# Designing a minibinder for an HTH domain-containing protein

The target is an HTH domain-containing protein from Pseudomonadaceae.

Target sequence, possibly a single domain: MAVESKPQFPRGDVRRLLRLALAMAELERPTLNALAAETGHHKQTILDDVPRLREQLGVQVEKEGAEYRLVDWGPVIKKAGIKKLLQGQLS

Starting binder: SERDEARRSIELLRDVLRRRIRTERDPEYRRSYRRALRAVEELARALDRGEPVGGDALAHVILAITLAARQPDQPEAASRFFSAVIEHQRRAQ

Predicted complex (target, then binder):
């Protein structure tokens, strides 16, 4: 059973950034269209959040062609911990 | 000791967040830091009581930890504290 609706997080809620980072890490082709579909965020919000991922979370995002891929979670965050956190909020 | 290390980590998080709240001009960023400071206080109480931290607060604790790790010199300590917080959540649930 697929869950298509996701809770919306307001601007300033770091869970919006965590959801976006996870999508950039896990999607096969993290284009802006694919990220918007996966997260439920508007494309402009995603573009605004890219620098916040670097500035607030310290993760590395690379734009390669049309794709925004998370390439390094940095020295602090463990991806599995983030997945569990977001799953608890969504389930 | 672990308890002393956690206390020092929490103090560092408080200090970093207070500075960010005072200096940040973007209201959305500042709102995130205020949420994170409240979340760090919830974490401190939860660790003392052996209770889980709520998911909203846990996310904002993570923000605090990543900000603290960007101070010069201590990404390993920040990573250890991140892992300790995640383990606390697992055991307290």
């Amino acid at each position: 059973m697929a869950v298509e609706s996701k809770p919306q997080f307001p601007r300033g809620d770091v869970r919006r950034l965590l959801r976006l980072a996870l999508a950039m890490a896990e999607l096969e082709r993290p284009t802006l269209n694919a990220l918007a579909a996966e997260t439920g965020h508007h494309k402009q919000t995603i573009l605004d959040d890219v620098p916040r991922l670097r500035e607030q979370l310290g993760v590395q995002v690379e734009k390669e062609g049309a794709e925004y891929r998370l390439v390094d979670w940095g020295p602090v965050i463990k991806k599995a911990g983030i997945k569990k956190l977001l799953q608890g909020q969504l389930s | 000791s672990e308890r002393d290390e956690a206390r020092r980590s929490i103090e560092l998080l408080r200090d970093v967040l207070r500075r960010r709240i005072r200096t940040e001009r973007d209201p959305e960023y500042r709102r995130s830091y205020r949420r994170a400071l409240r979340a760090v206080e919830e974490l401190a109480r939860a660790l003392d009581r052996g209770e889980p931290v709520g998911g909203d607060a846990l996310a904002h604790v993570i923000l605090a930890i990543t900000l603290a790790a960007r101070q010069p010199d201590q990404p390993e300590a920040a990573s250890r504290f991140f892992s300790a917080v995640i383990e606390h959540q697992r055991r307290a649930q």

Every structure and binding outcome described here is computed, not measured.

## Helices 2 and 3 at the target's Gly12–Val14 stretch

Step 1. D26Q+S32F, placed in the template (the best design so far, here the starting binder), is predicted to be very unfavorable to binding. Binder Asp26 sits in a loop with no lasting target contact, while Ser32 on helix 2 hydrogen-bonds to the backbone of target Gly12. The variant cannot be placed reliably. A phenyl ring cannot make that bond and may be too bulky, though D26Q could share the blame. The template is unchanged.

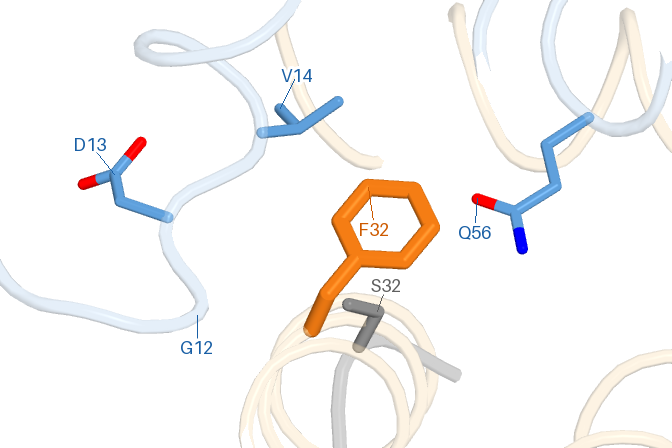
S32F near target Gly12, Asp13, Val14 and Gln56, with the old side chain in gray, the new one in orange and target residues in blue. Dashes in these pictures mark polar contacts in a single prediction; a bond that most other predictions lack is treated as absent in the text.

Step 2. Y29R+H60K versus the template: much weaker predicted binding. Binder Tyr29 on helix 2 rests against target Arg52 and hydrogen-bonds to Glu55. Binder His60 on helix 3 lies against target Asp13 and Val14, bonding to the Val14 backbone. No dependable complex emerges for the variant, which is dropped. Added positive charge plausibly suits this arginine-rich surface poorly.

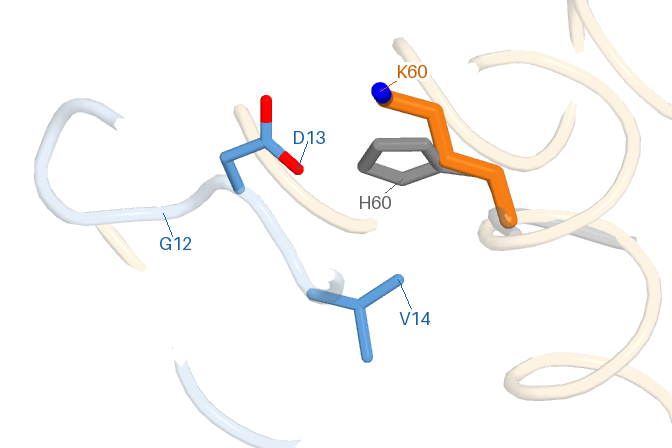
H60K laid onto the earlier design's pose, beside target Gly12, Asp13 and Val14.

Step 3. Taken on its own, H60L appears binding-neutral in the prediction. Leucine loses the backbone bond and only grazes target Val14. Binder Glu28 lets go of target Gly12 and Arg16, while binder Glu24 and Asp26 gain salt bridges to target Arg52 and Arg11, respectively. These shifts may offset one another. The template keeps His60.

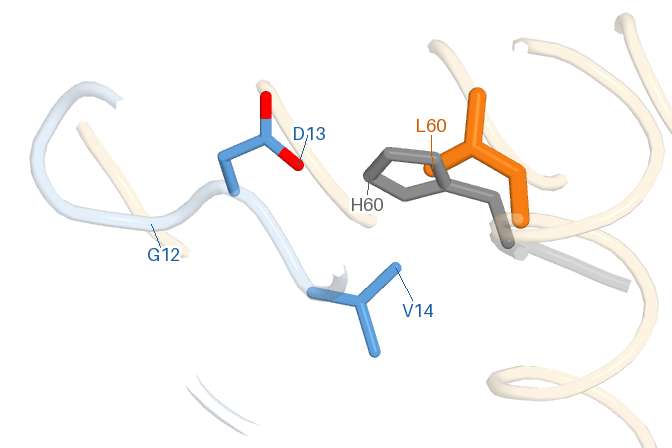
H60L with target Gly12, Asp13 and Val14.

## Around the target's Arg52–Leu57 helix

Step 4. For R70Y+F82Y, the direction of predicted binding is sharply downward. Binder Arg70 on helix 3 hydrogen-bonds to the backbone of target Arg54 and Glu55. Binder Phe82 on helix 4 nestles among target Val76, Ile77, Lys78 and Ile82. The variant finds no convincing binding position and is discarded. Tyrosine may fail to reproduce arginine's bonds, or bring an unwelcome hydroxyl into a greasy patch, or both.

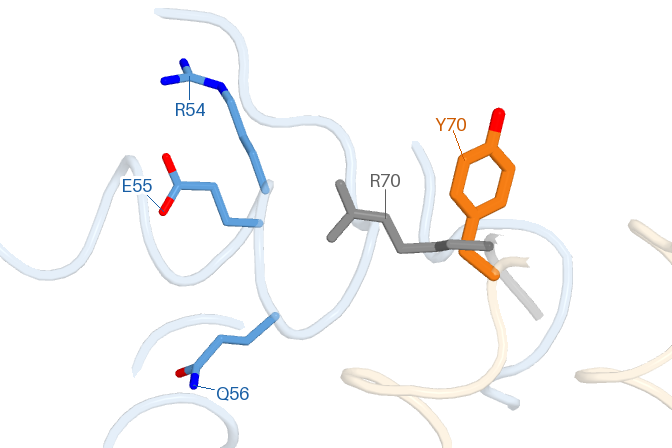
R70Y laid onto the earlier design's pose, beside target Arg54, Glu55 and Gln56.

Step 5. In the model, R35M+L63N+R70K seems unfavorable to binding. Binder Arg35 on helix 2 skims target Pro10 through Asp13, whereas methionine holds no contact. On helix 3, binder Asn63 keeps leucine's contact with target Val14 but loses Gln56. Binder Lys70 still touches target Glu55, without the backbone bonds. As in step 4, arginine's forked hydrogen-bonding tip may be missed, but neither step isolates it. None of these replacements is kept.

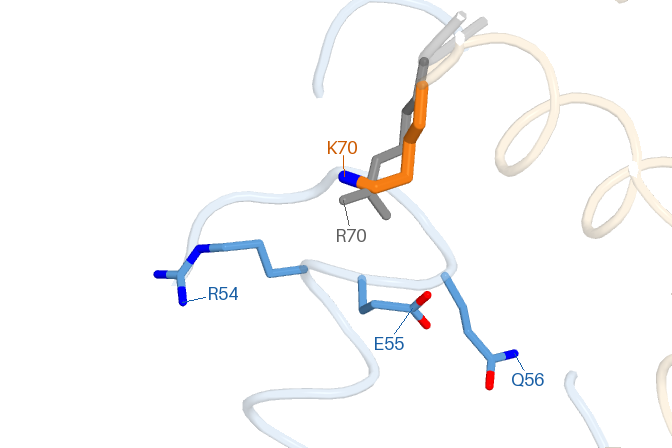
R70K with target Arg54, Glu55 and Gln56.

Step 6. Y29W+T66S versus the template: stronger predicted binding. Binder Trp29 gives up tyrosine's bond to target Glu55 but spreads across Leu17, Arg52 and Gln56. On helix 3, binder Ser66 retains only target Leu57, losing threonine's contacts with Val76 and Ile77 and its bond to the Gln56 backbone. The broader indole ring is a plausible source of the gain, although neither replacement is tested alone. Both enter the template.

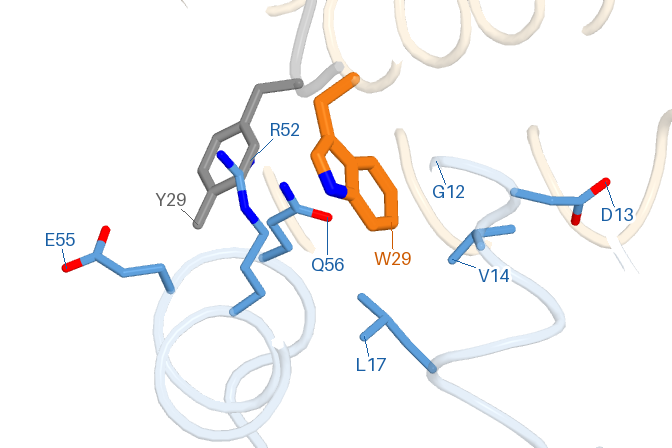
Y29W among target residues including Leu17, Arg52, Glu55 and Gln56.

## Helix 3 at the target's Val14 and Arg15

Step 7. Taken on its own, A59G is predicted to disfavor binding. Binder Ala59 tucks against target Arg15 and Leu85, while glycine only brushes Val14 and Leu85. Binder Ile62 also loses target Ile77. The methyl group probably fills a small space, and glycine may loosen the helix too. Ala59 stays.

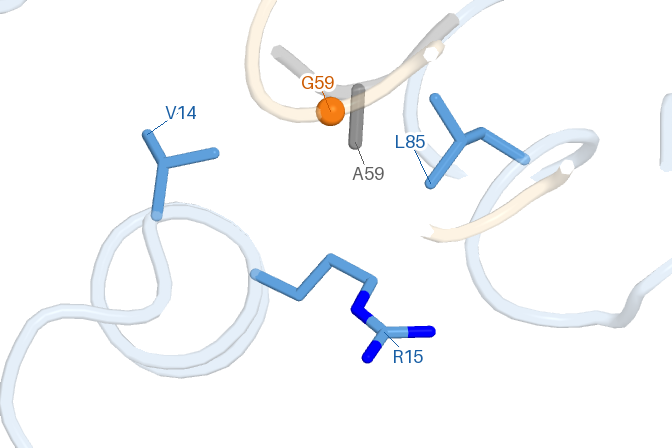
A59G with target Val14, Arg15 and Leu85.

Step 8. For L63H, predicted binding moves in no clear direction. Binder His63 keeps the contact with target Val14 and adds a hydrogen bond to Gln56. Polar contacts appear elsewhere, but binder His60 and Ile62 lose their packing against target Val14 and Ile77, respectively. The trade seems roughly even, and the template retains Leu63.

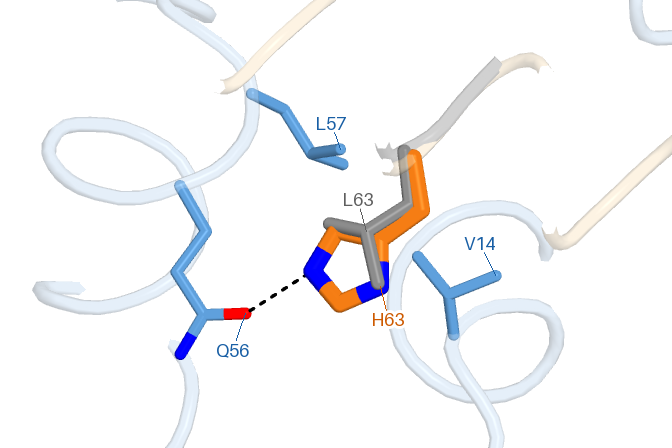
L63H with target Val14, Gln56 and Leu57.

Step 9. D56E, placed in the template, seems favorable to modelled binding. Both acids at binder position 56 lie against target Arg15 and form a salt bridge with it. Glutamate also approaches the like-charged target Asp13, and binder Tyr33 loses its bond to target Gln56. The contacts therefore do not explain the gain. Glu56 is carried forward.

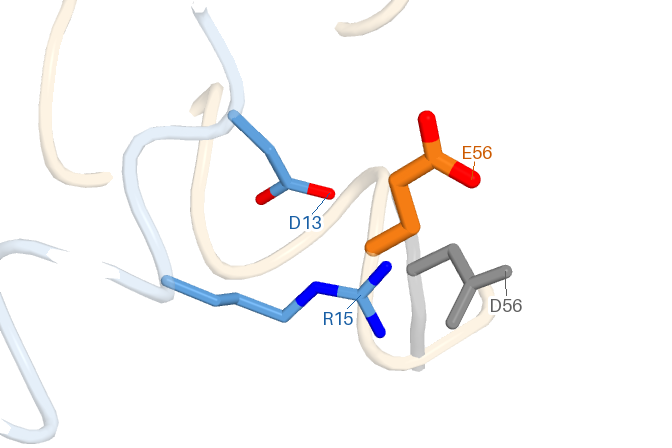
D56E with target Asp13 and Arg15.

## The target's Gln56 and the loops on either side

Step 10. E28D+Y33R versus the template: stronger computed binding. On helix 2, binder Asp28 keeps the salt bridge to target Arg11 but leaves both Arg52 and the like-charged Asp49. Binder Arg33 hydrogen-bonds to target Gln56, where tyrosine only rests against it. Binder Glu24 takes over the pairing with target Arg52, and binder Trp29 extends onto target Gly12 and Asp13. Better-arranged polar contacts may outweigh losses such as binder His60's backbone bond. The pair joins the template.

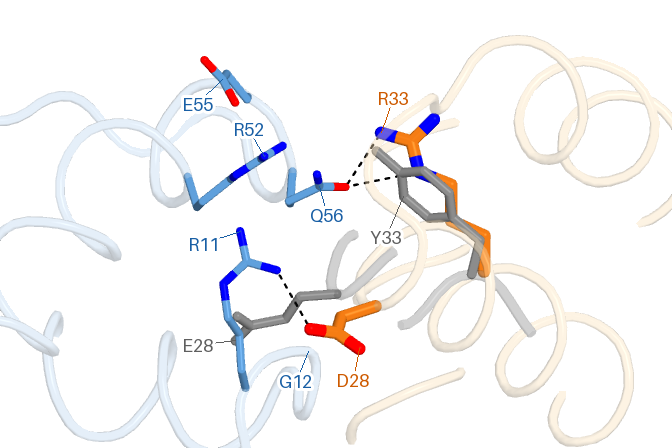
E28D+Y33R with target Arg11, Gly12, Arg52, Glu55 and Gln56.

Step 11. Taken on its own in this newer template, L63H is predicted to disfavor binding. Like leucine, histidine contacts target Val14 and Gln56, and it again adds a bond to Gln56. However, binder His60 loses target Val14, binder Ser79 loses target Lys78, and binder Ile86 loses target Leu90. Set beside step 8, this suggests that the replacement's value depends on its surroundings. It is not adopted here.

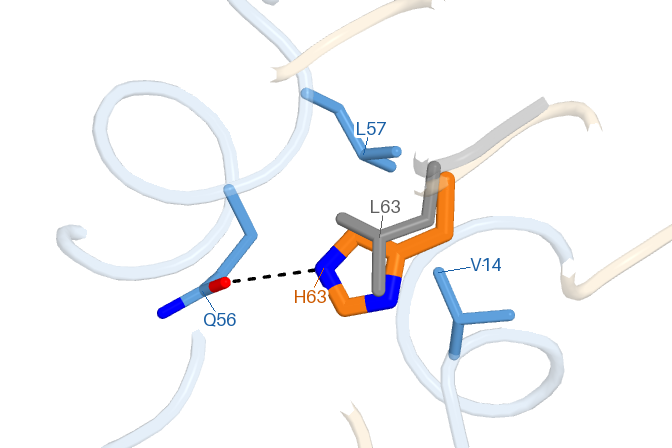
L63H beside target Val14, Gln56 and Leu57.

Step 12. For S79R, predicted binding stays about level. Binder Ser79 on helix 4 hydrogen-bonds to target Lys78, whereas arginine leans on Pro75 instead. Some contacts with target Glu55 and Leu90 also go. The serine's bond appears dispensable, but the template stays as it is.

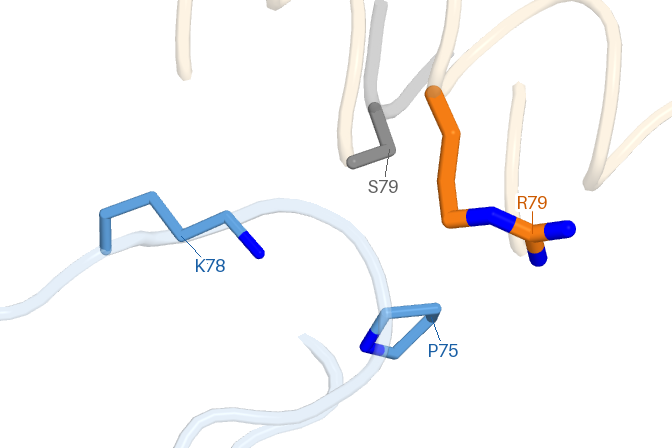
S79R with target Pro75 and Lys78.

Step 13. In the prediction, L63S+S66N seems very unfavorable to binding. Binder Ser63 loses leucine's hold on target Val14 and hardly reaches Glu55 and Gln56. Binder Asn66 swaps packing against target Leu57 for a bond to its backbone and a contact with Val76. Binder Glu24 and Trp29 lose the contacts they gain in step 10. Removing bulk at position 63 may leave a gap, though S66N could also contribute. Both are dropped.

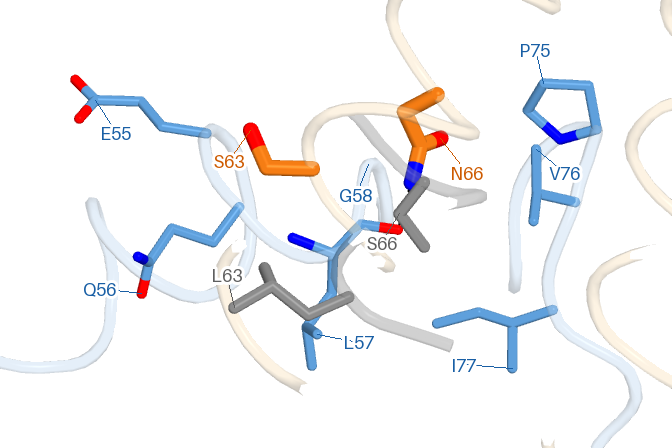
L63S+S66N with target Glu55 through Gly58 and Pro75 through Ile77.

Step 14. H60F+L63H+A78L versus the template: stronger predicted binding. Binder Phe60 covers target Asp13 as well as the Val14 that histidine touches. Binder His63 keeps leucine's contacts and adds its bond to target Gln56. On helix 4, binder Leu78 settles against target Val76, which alanine scarcely reaches. Binder Ile62 also gains target Leu18 and Leu85, although binder Ala59 loses the latter.

Fuller hydrophobic packing is a reasonable explanation. Since L63H alone hurts this same template in step 11, the gain probably needs one or both of its companions. All three are carried forward.

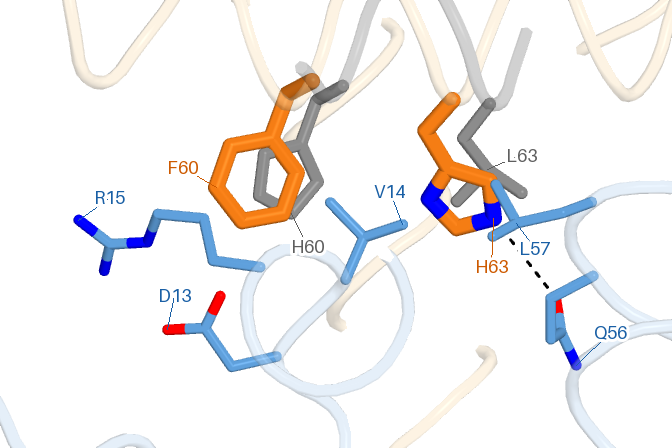
H60F+L63H with target Asp13, Val14, Arg15, Gln56 and Leu57.

## The binder's acidic edge near the target's Arg11 and Arg52

Step 15. Taken on its own, E24K is predicted to disfavor binding strongly. Binder Glu24, in the loop before helix 2, hydrogen-bonds to target Gln56, while lysine finds no stable partner. Neighbouring binder Asp26 loses its salt bridge to target Arg11 and its packing against Arg52. Reversing the charge near these arginines likely unsettles the loop. Glu24 stays.

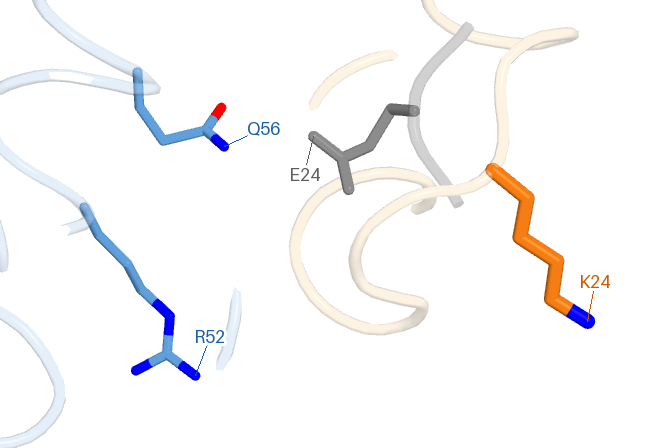
E24K with target Arg52 and Gln56.

Step 16. For D28L+V85T, the direction of predicted binding is downward. Binder Leu28 touches target Arg11 and Gly12 but cannot form aspartate's salt bridge, and binder Asp26 loses its own bridge to target Arg11. On helix 4, the more polar binder Thr85 gives up valine's contact with target Leu85. Either replacement could account for the decline, and neither is kept.

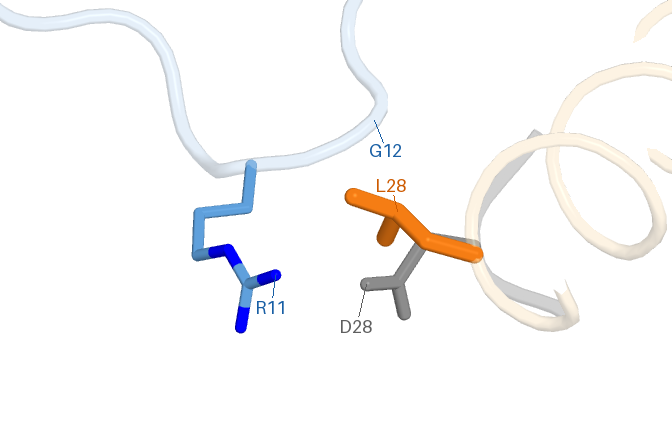
D28L with target Arg11 and Gly12.

## The whole interface

The best design is the template from step 14, which carries E28D+Y29W+Y33R+D56E+H60F+L63H+T66S+A78L. It is predicted to bind far better than the starting binder, through a confidently modelled interface.

Final binder: SERDEARRSIELLRDVLRRRIRTERDPDWRRSRRRALRAVEELARALDRGEPVGGEALAFVIHAISLAARQPDQPEALSRFFSAVIEHQRRAQ

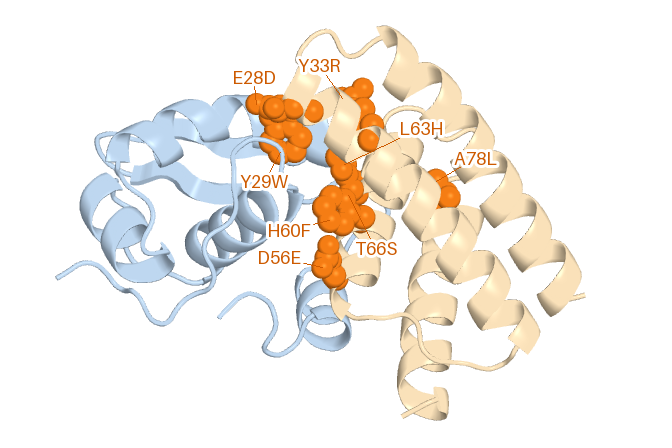
The final complex, with the target in pale blue, the binder in pale orange and side chains that differ from the start as orange spheres.

The predictions favor a binder with an acidic edge beside a broad hydrophobic face. On that edge, binder Asp26 and Asp28 pair with the target's Arg11–Arg52 patch, and binder Glu24 bonds to target Gln56. Large aromatics at binder positions 29 and 60 cover target Asp13 and Val14. Binder Arg33 and His63 bond to target Gln56, and binder Arg70 to the nearby backbone. Position 63 seems to suit a sizeable side chain, with histidine accompanying a gain only alongside Phe60 and Leu78.

On the hydrophobic face, binder Ala59, Ile62, Leu78, Phe82, Val85 and Ile86 meet the patch around target Val76, Ile77 and Leu85. Beside target Arg15, glutamate is favored over aspartate at binder position 56.

The clearest things to avoid in the binder are lysine at 24 and glycine at 59, each tested alone. Combined replacements also argue, less specifically, against bulk at 32, positive charge at 29 and 60, small polar residues at 63, hydroxyls at 82 and 85, and the loss of Arg70 or the acid at 28.